# Shaping a minibinder for Group-specific protein

How does a small helical protein hold on to a surface made of strands and loops? This site on Group-specific protein mixes oily side chains with polar groups and a positive charge. Covering the oily parts is generally favorable, but any polar group buried along the way gives up its contact with water and needs something in return.

The target sequence: MSYGYGHPPKKCFEHHNETLSTGVLRRHSATLFLTVEAMNVDPDDTRRVTVEMFDWSSGSPVLLPLIDPSTQTLPPNRYVTFRSAALPPALFAYEVRIIRPKDRDVVTNVFGLSAIVFNPQEGNNVLQHDLAKLDFK

The starting design, a minibinder of 66 residues: HDPNRPLSRRDRRRIRRLARGFWRAFRRGDAAGMQHYDALMFRIAQEYQQSLRGLRQINRLFLEAQ

Structure prediction before any mutation:
């Protein structure tokens, strides 16, 4: 977002957050880890992003605390990775939620991985433009 | 750092052993065991962060141990 016309730039302060969601994904049997790659293209200011996972295998959401740290600061013109611990073997339906500022400088992509560092698994990858905005009432 | 640095012989043996542990835990549904072996393999992978060859070898050995 543009800031202070003629004002110093400022802020770690997030104006308004939105919650984005992958929706419920069927886990590919090869998917072992979940990552979110979060980038900030603002040249000057930081942003904060939180990533949460939910197990939907019962039909209702249960928090999966597999990502630590779940909140990270995005430095200017950098990316950070959120990487989960190994997904439980019984997990077959899950959701990723991303809580981030409403601005175009932050882009977040979700990948399910079938190996330690690589191998994004088709069907378990959700790019920024496919994430759904959750509008809680 | 060397972008083509392969896994050392020692690290290849370590990855194979840890990967076998991971897959045993996976077959037993032992989430804590999977987490343990994953963390150890990932620490080795961090030593090869600048080497695509080394990282590809880690993934191959991990999958071969399944």
């Amino acid at each position: 977002m543009s800031y202070g016309y003629g004002h110093p730039p400022k802020k770690c302060f997030e104006h308004h957050n939105e919650t984005l969601s992958t929706g419920v994904l069927r886990r590919h049997s090869a998917t072992l880890f979940l990552t979110v790659e979060a980038m900030n293209v603002d040249p000057d200011d930081t942003r904060r992003v939180t990533v949460e996972m939910f197990d939907w295998s019962s039909g209702s959401p249960v928090l999966l605390p597999l990502i630590d740290p779940s909140t990270q600061t995005l430095p200017p013109n950098r990316y950070v990775t959120f990487r989960s611990a190994a997904l439980p073997p019984a997990l077959f339906a899950y959701e990723v939620r991303i809580i981030r500022p409403k601005d175009r400088d932050v882009v977040t992509n979700v990948f399910g991985l079938s190996a330690i560092v690589f191998n994004p698994q088709e069907g378990n990858n959700v790019l920024q433009h496919d994430l759904a905005k959750l509008d809680f009432k | 750092h060397d972008p083509n640095r392969p896994l050392s012989r020692r690290d290849r043996r370590r990855i194979r052993r840890l990967a076998r542990g991971f897959w045993r835990a996976f077959r037993r549904g032992d989430a804590a065991g999977m987490q343990h072996y994953d963390a150890l393999m990932f620490r080795i992978a961090q030593e090869y962060q600048q080497s695509l060859r080394g990282l590809r070898q880690i993934n191959r050995l991990f999958l071969e141990a399944q």

All structures and binding changes here are computed predictions, not laboratory observations. In each round, a script makes one or two replacements in the working design, meaning the best design so far. Residues belong to the binder unless they are marked as the target's.

Round 1. The model says Q49->R with L52->M strengthens the interface. The starting design has no reliable placement on the target, whereas this variant settles with M52, in helix 3, against target F118. R49, in a loop, makes no lasting contact. Flexible methionine may fit the aromatic ring well, but the credit cannot be divided between the two replacements. Both enter the working design.

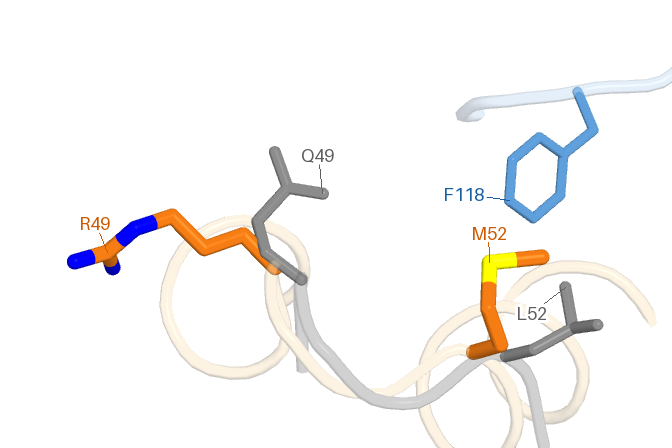
L52->M and Q49->R with target F118, showing old side chains in gray, new ones in orange and target residues in blue. The close-ups each come from a single predicted structure, whose polar contacts are dashed; the text counts only contacts that most of the models share.

Round 2. Following M41->Y and F42->Q, the complex shows severely impaired predicted binding. In the working design, these helix 2 residues cover neighboring patches: M41 meets target I116, and F42 meets target R83 and V117. The variant cannot be placed with confidence. A bulky ring at 41, the loss of one at 42, or both could be responsible, and neither replacement is kept.

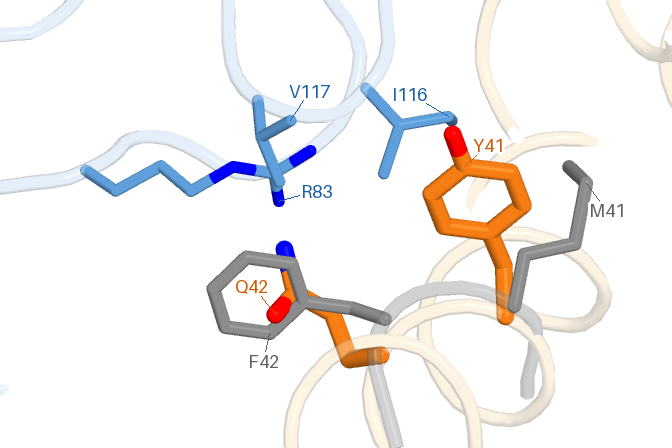
F42->Q and M41->Y, overlaid on the earlier pose, with target R83, I116 and V117.

Round 3. Predicted affinity after Q35->L is greatly reduced. Q35, in helix 2, rests against target A85, and with leucine there the model finds no dependable arrangement. Leucine looks like a natural partner for alanine, so this contact does not explain the loss. Q35 stays.

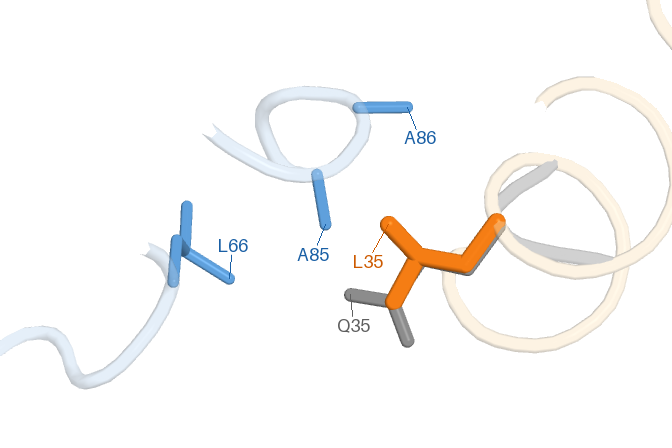
Q35->L, overlaid on the earlier pose, with target L66, A85 and A86.

Round 4. As a result of M52->F, computed affinity roughly holds. Phenylalanine leans on target F118 just as methionine does, which suggests that either nonpolar side chain can serve and that pairing two rings adds little here. The working design keeps M52.

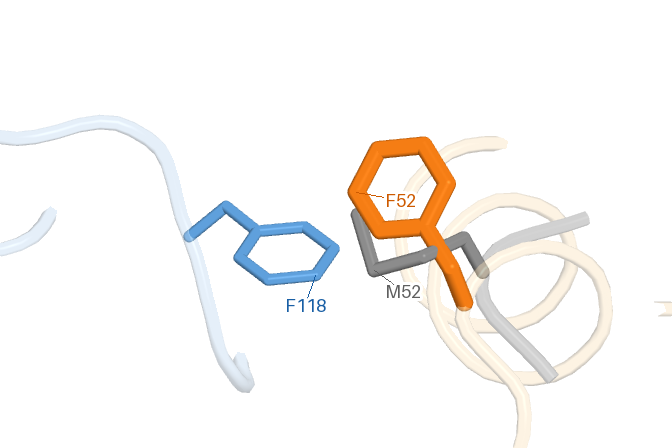
M52->F beside target F118.

Round 5. Here is the call for A31->L with N59->W: predicted binding is far down. A31, in helix 2, touches target P88. N59, in helix 3, sits against target A115 and hydrogen bonds to the backbone of target I116 and V117. The variant has no convincing placement and is dropped. Tryptophan probably cannot reproduce those bonds, though the larger residue at 31 may also interfere.

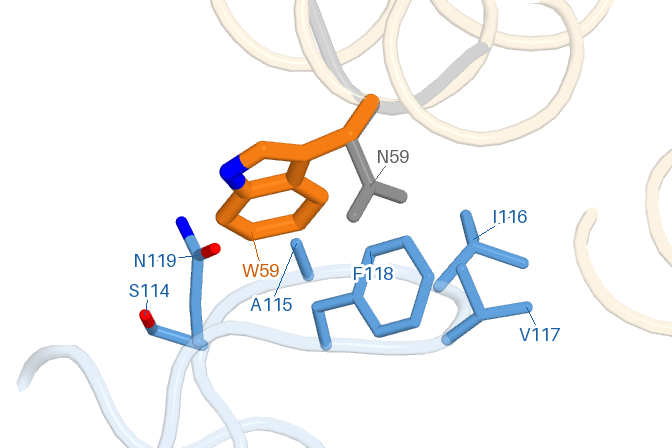
N59->W, superimposed on the earlier pose, with target S114 through N119.

Round 6. The model says L55->Y with F62->I greatly weakens the interface. Both positions lie in helix 3, where L55 covers target V117 and F118, and F62 spans target L32, A115 and I116. After the replacements, the binder's position is uncertain. Enlarging one side chain while shrinking the other may spoil a close hydrophobic fit, and the pair is discarded.

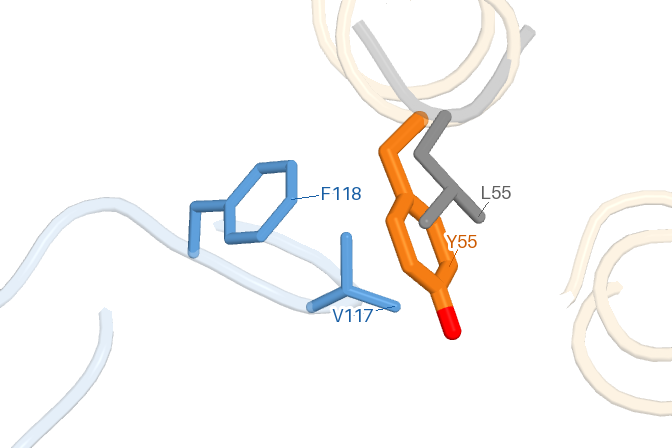
L55->Y, superimposed on the earlier pose, with target V117 and F118.

Round 7. Following F26->Q, modelled binding is badly impaired. F26 reaches from helix 1 to L32 on a target strand, and the glutamine variant finds no clear way to sit. A polar amide is probably a poor substitute for a ring against that oily leucine. F26 remains.

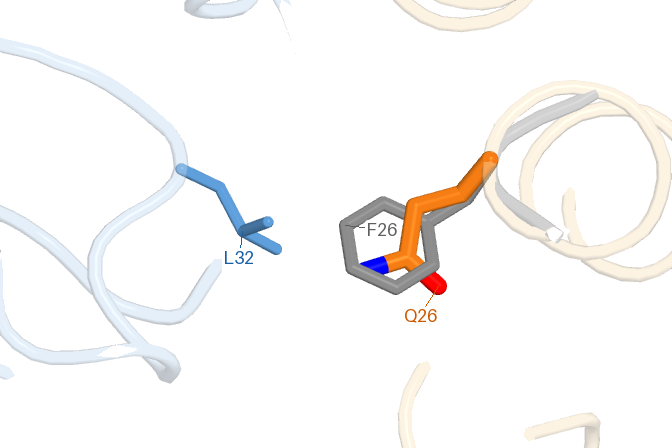
F26->Q, overlaid on the earlier pose, with target L32.

Round 8. Expected affinity after F26->Y is about unchanged. Tyrosine lies against target P89 instead of target L32, and A31 loses its contact with target P88. Taken with the glutamine result, this suggests that position 26 tolerates a polar group as long as the aromatic ring remains. With no clear gain, the working design retains phenylalanine.

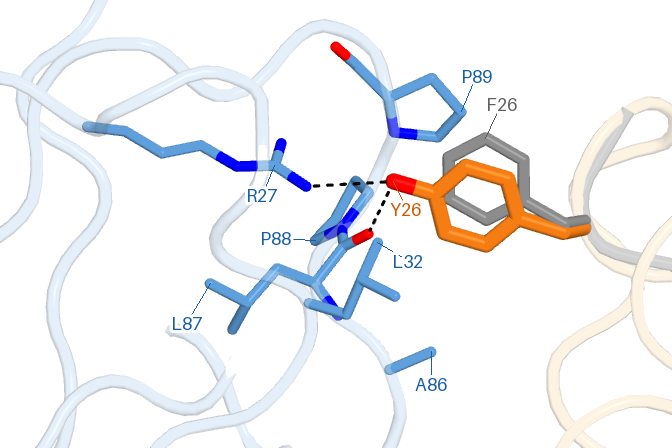
F26->Y, with the old binder overlaid on the new pose, near target R27, L32 and A86 through P89.

Round 9. As a result of N59->D, predicted affinity increases greatly. Aspartate keeps the contact with target A115 and the hydrogen bonds to the backbone of target I116 and V117. It also nestles against target V117 and adds a bond to the backbone of target F118. The two side chains are nearly the same shape, but a carboxylate accepts hydrogen bonds at both tips, which probably suits a loop presenting successive backbone NH groups. D59 joins the working design.

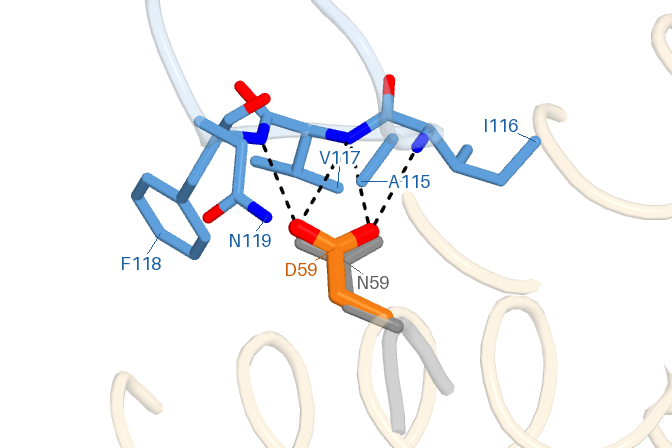
N59->D with target A115 through N119.

Round 10. Here is the call for I15->M with F42->Y: computed binding is up. Position 15, in helix 1, has no persistent target contact before or after. Y42 lies along target R83 as phenylalanine does, while F62 gains a contact with target F33. Tyrosine is often a good neighbor for arginine, but a subtle repacking caused by M15 could matter too. Both replacements are carried forward.

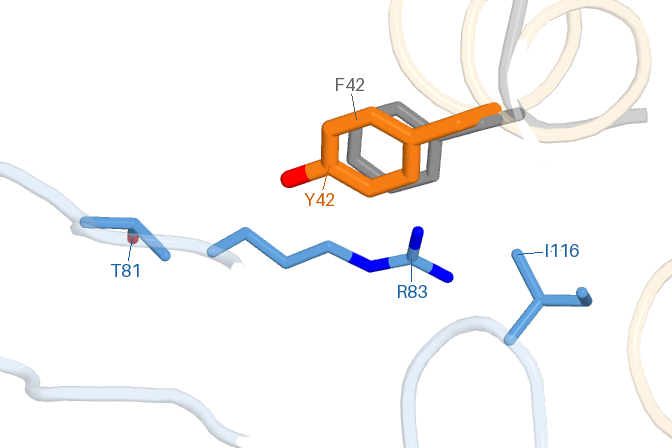
F42->Y with target T81, R83 and I116.

Round 11. The model says D38->F with M52->Y leaves the interface much weaker. D38, in helix 2, touches target F33 and forms a salt bridge with target R83. Phenylalanine meets target F33 and I116 but cannot pair with the charge, and F22 loses target L32. Y52 still contacts target F118, now joined by R56, and Y42 gains a hydrogen bond to target R83. The lost salt bridge may outweigh these gains, although Y52 is not tested alone. Neither replacement stays.

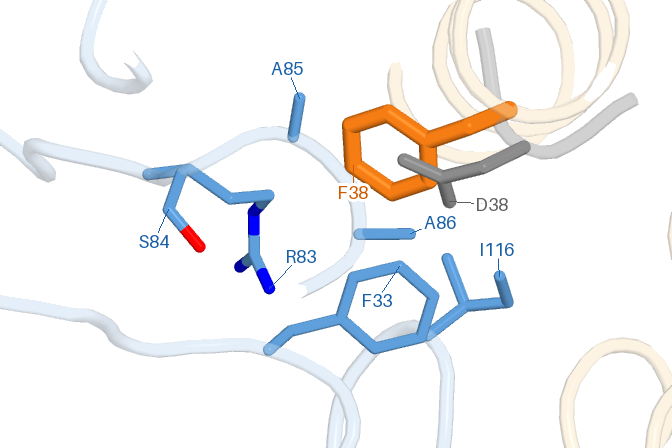
D38->F with target F33, R83 through A86, and I116.

Round 12. Following G29->S and I58->Y, the complex shows much poorer predicted binding. The loop residue G29 only grazes target P89, while serine makes fuller contact. In helix 3, Y58 keeps isoleucine's contact with target I116 and extends to target V117. Y42 gains target I116 and D59 presses against target F118, but Q35 loses target A85. These mostly added contacts do not account for the decline, and the working design stands.

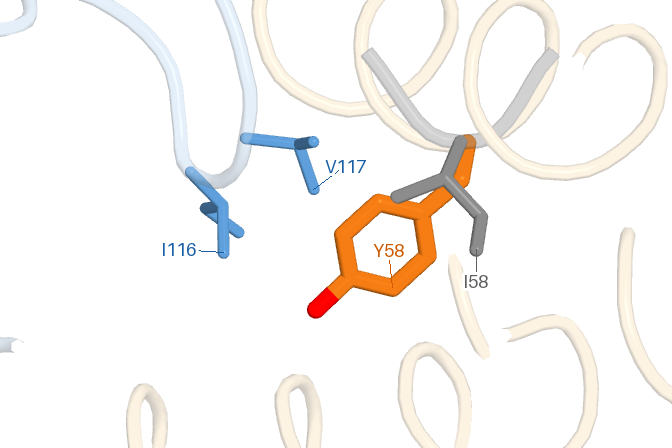
I58->Y beside target I116 and V117.

Round 13. Predicted affinity after Y42->D is sharply reduced. The ring that rests on target R83 is gone, and the model no longer settles on a complex. An acid near arginine sounds attractive, but aspartate is short and would sit one helical turn from the negative D38. Since phenylalanine and tyrosine both serve here, a broad ring seems to be what matters. Y42 is retained.

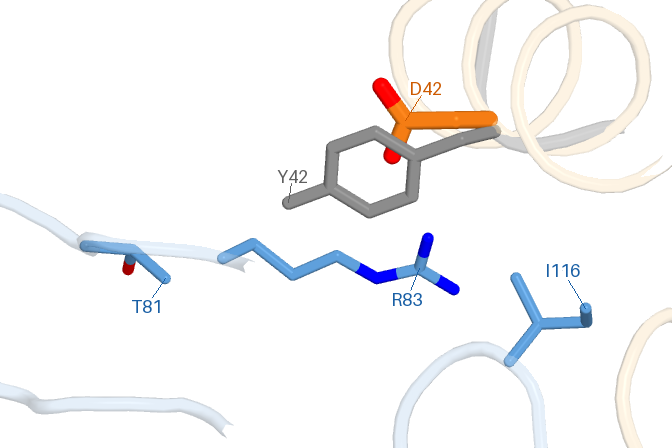
Y42->D, superimposed on the earlier pose, with target T81, R83 and I116.

Round 14. As a result of Q35->G and D38->L, modelled affinity decreases steeply. Glycine gives up the contact with target A85. Leucine touches target F33 and A85 but forfeits the salt bridge to target R83. F22 also parts from target L32, and M34 from target P89. This again hints that the charge at 38 matters, though glycine may separately loosen helix 2. The pair is set aside.

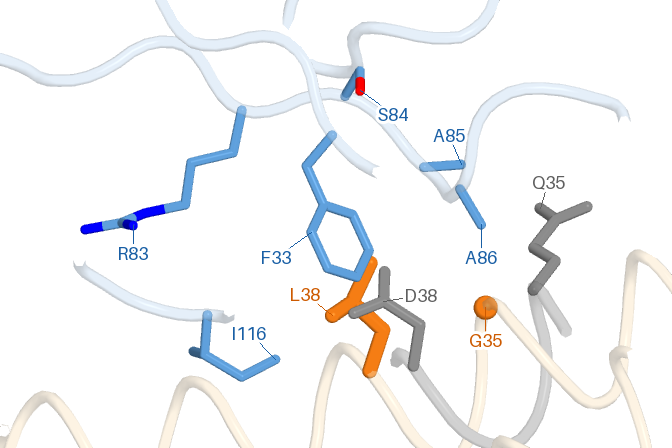
D38->L and Q35->G with target F33, R83 through A86, and I116.

Round 15. Here is the call for Q35->W with L55->V: expected binding is far lower. Tryptophan keeps target A85, reaches target L66 and A86, and hydrogen bonds to the latter's backbone. The shorter valine keeps target V117, but both it and M52 are out of contact with target F118. Uncovering that ring may cost more than tryptophan adds, or tryptophan may itself fit poorly. Neither is adopted.

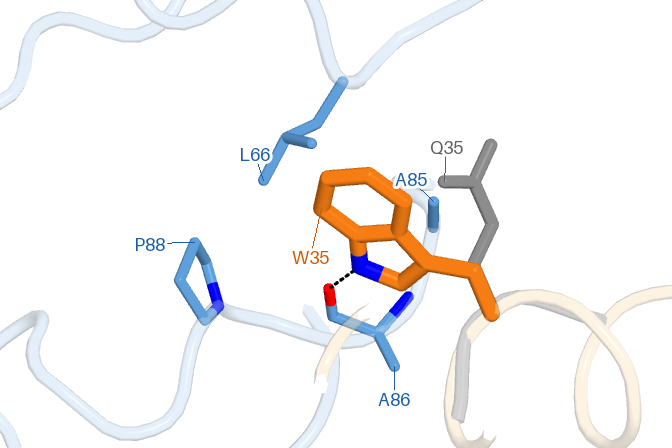
Q35->W with target L66, A85, A86 and P88.

Round 16. The model says G29->H with D59->M severely weakens the interface, leaving no trustworthy placement. G29 only brushes target P89, but D59 bonds to the target backbone from I116 to F118, a job methionine's side chain cannot take over. That loss is the likelier cause, although histidine could also strain the binder's loop. G29 and D59 stay.

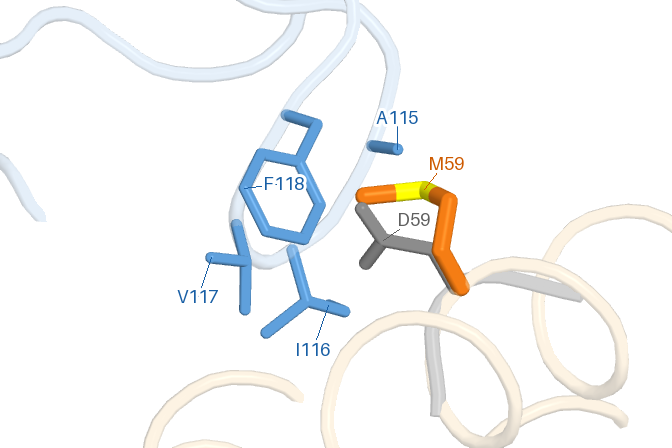
D59->M, overlaid on the earlier pose, with target A115 through F118.

Round 17. Following F62->R, computed binding is heavily impaired. F62 lies where target strand residues L32 and F33 meet target loop residues A115 and I116, and the arginine variant has no well-defined position. All of these partners are nonpolar, so burying a charge among them is probably costly. The working design keeps F62.

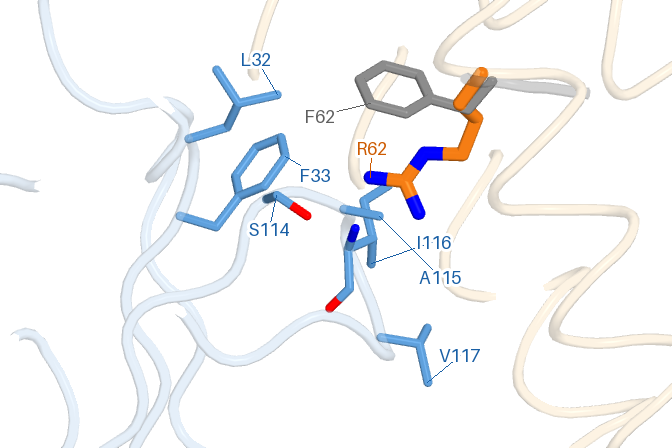
F62->R with target L32, F33 and S114 through V117.

Round 18. Predicted affinity after A45->Y is much reduced. A45, in helix 2, just skims target I116 and V117. Tyrosine contacts both more fully, but Q35 comes away from target A85. One reading is that the large ring acts as a wedge and shifts the helix. Alanine remains.

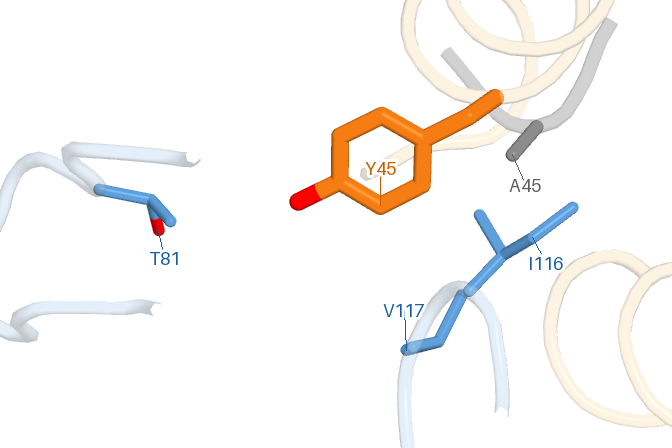
A45->Y with target T81, I116 and V117.

Round 19. As a result of D59->E and L63->Y, expected affinity falls a long way. In the working design, D59 holds the target loop's backbone and L63, also in helix 3, touches target A115. The variant cannot be reliably positioned. Glutamate keeps the charge, but its extra carbon may misplace the carboxylate, and tyrosine may crowd the same loop. Both are rejected.

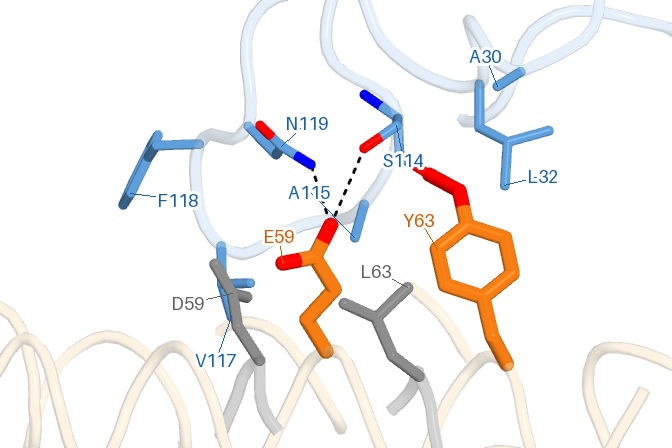
D59->E and L63->Y, overlaid on the earlier pose, with target A30, L32, S114, A115 and V117 through N119.

The best design overall is the one from round 10, carrying I15->M, F42->Y, Q49->R, L52->M and N59->D. It is predicted to bind far better than the start, and the model is confident of its interface.

Its sequence: HDPNRPLSRRDRRRMRRLARGFWRAFRRGDAAGMQHYDALMYRIAQEYRQSMRGLRQIDRLFLEAQ

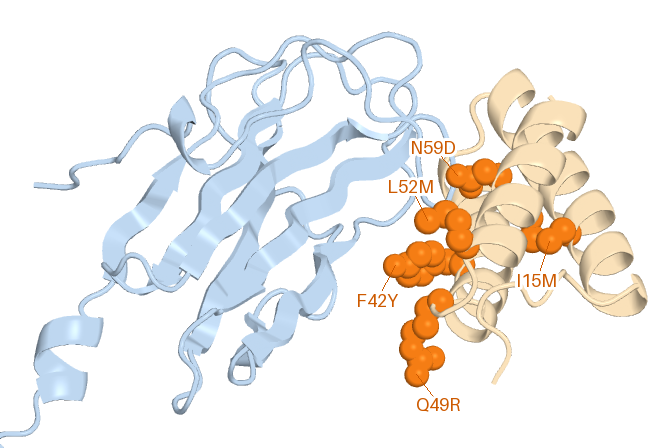
The whole final complex, with the target in pale blue, the binder in pale orange and side chains that differ from the start as orange spheres.

What does this target want from a binder? The predictions favor precisely placed acids within a broad nonpolar face. The clearest case is aspartate at 59, which bonds to the backbone of target I116, V117 and F118 and does far better than asparagine. Aspartate at 38 pairs with target R83, though the evidence for it comes only from double replacements. Beside it, the model prefers an aromatic ring at 42 against the same arginine.

Around these anchors, the predictions favor hydrophobic side chains of matching size. Methionine or phenylalanine at 52 and leucine at 55 cover target F118, M41 and I58 meet target I116, and L63 meets target A115. F62 bridges the target's strand and loop. From helix 1, F22, W23 and F26 gather around target L32, with tyrosine tolerated at 26. M34 contacts target A86 and P89, while glutamine is preferred to leucine at 35, next to target A85.

The predictions argue against trading the rings at 26, 42 or 62 for nonaromatic polar or charged side chains, and, less certainly, against giving up either aspartate. They also disfavor a large ring at 45, and possibly at 58, where tyrosine touches more of the target in designs that are nonetheless predicted to bind much more weakly.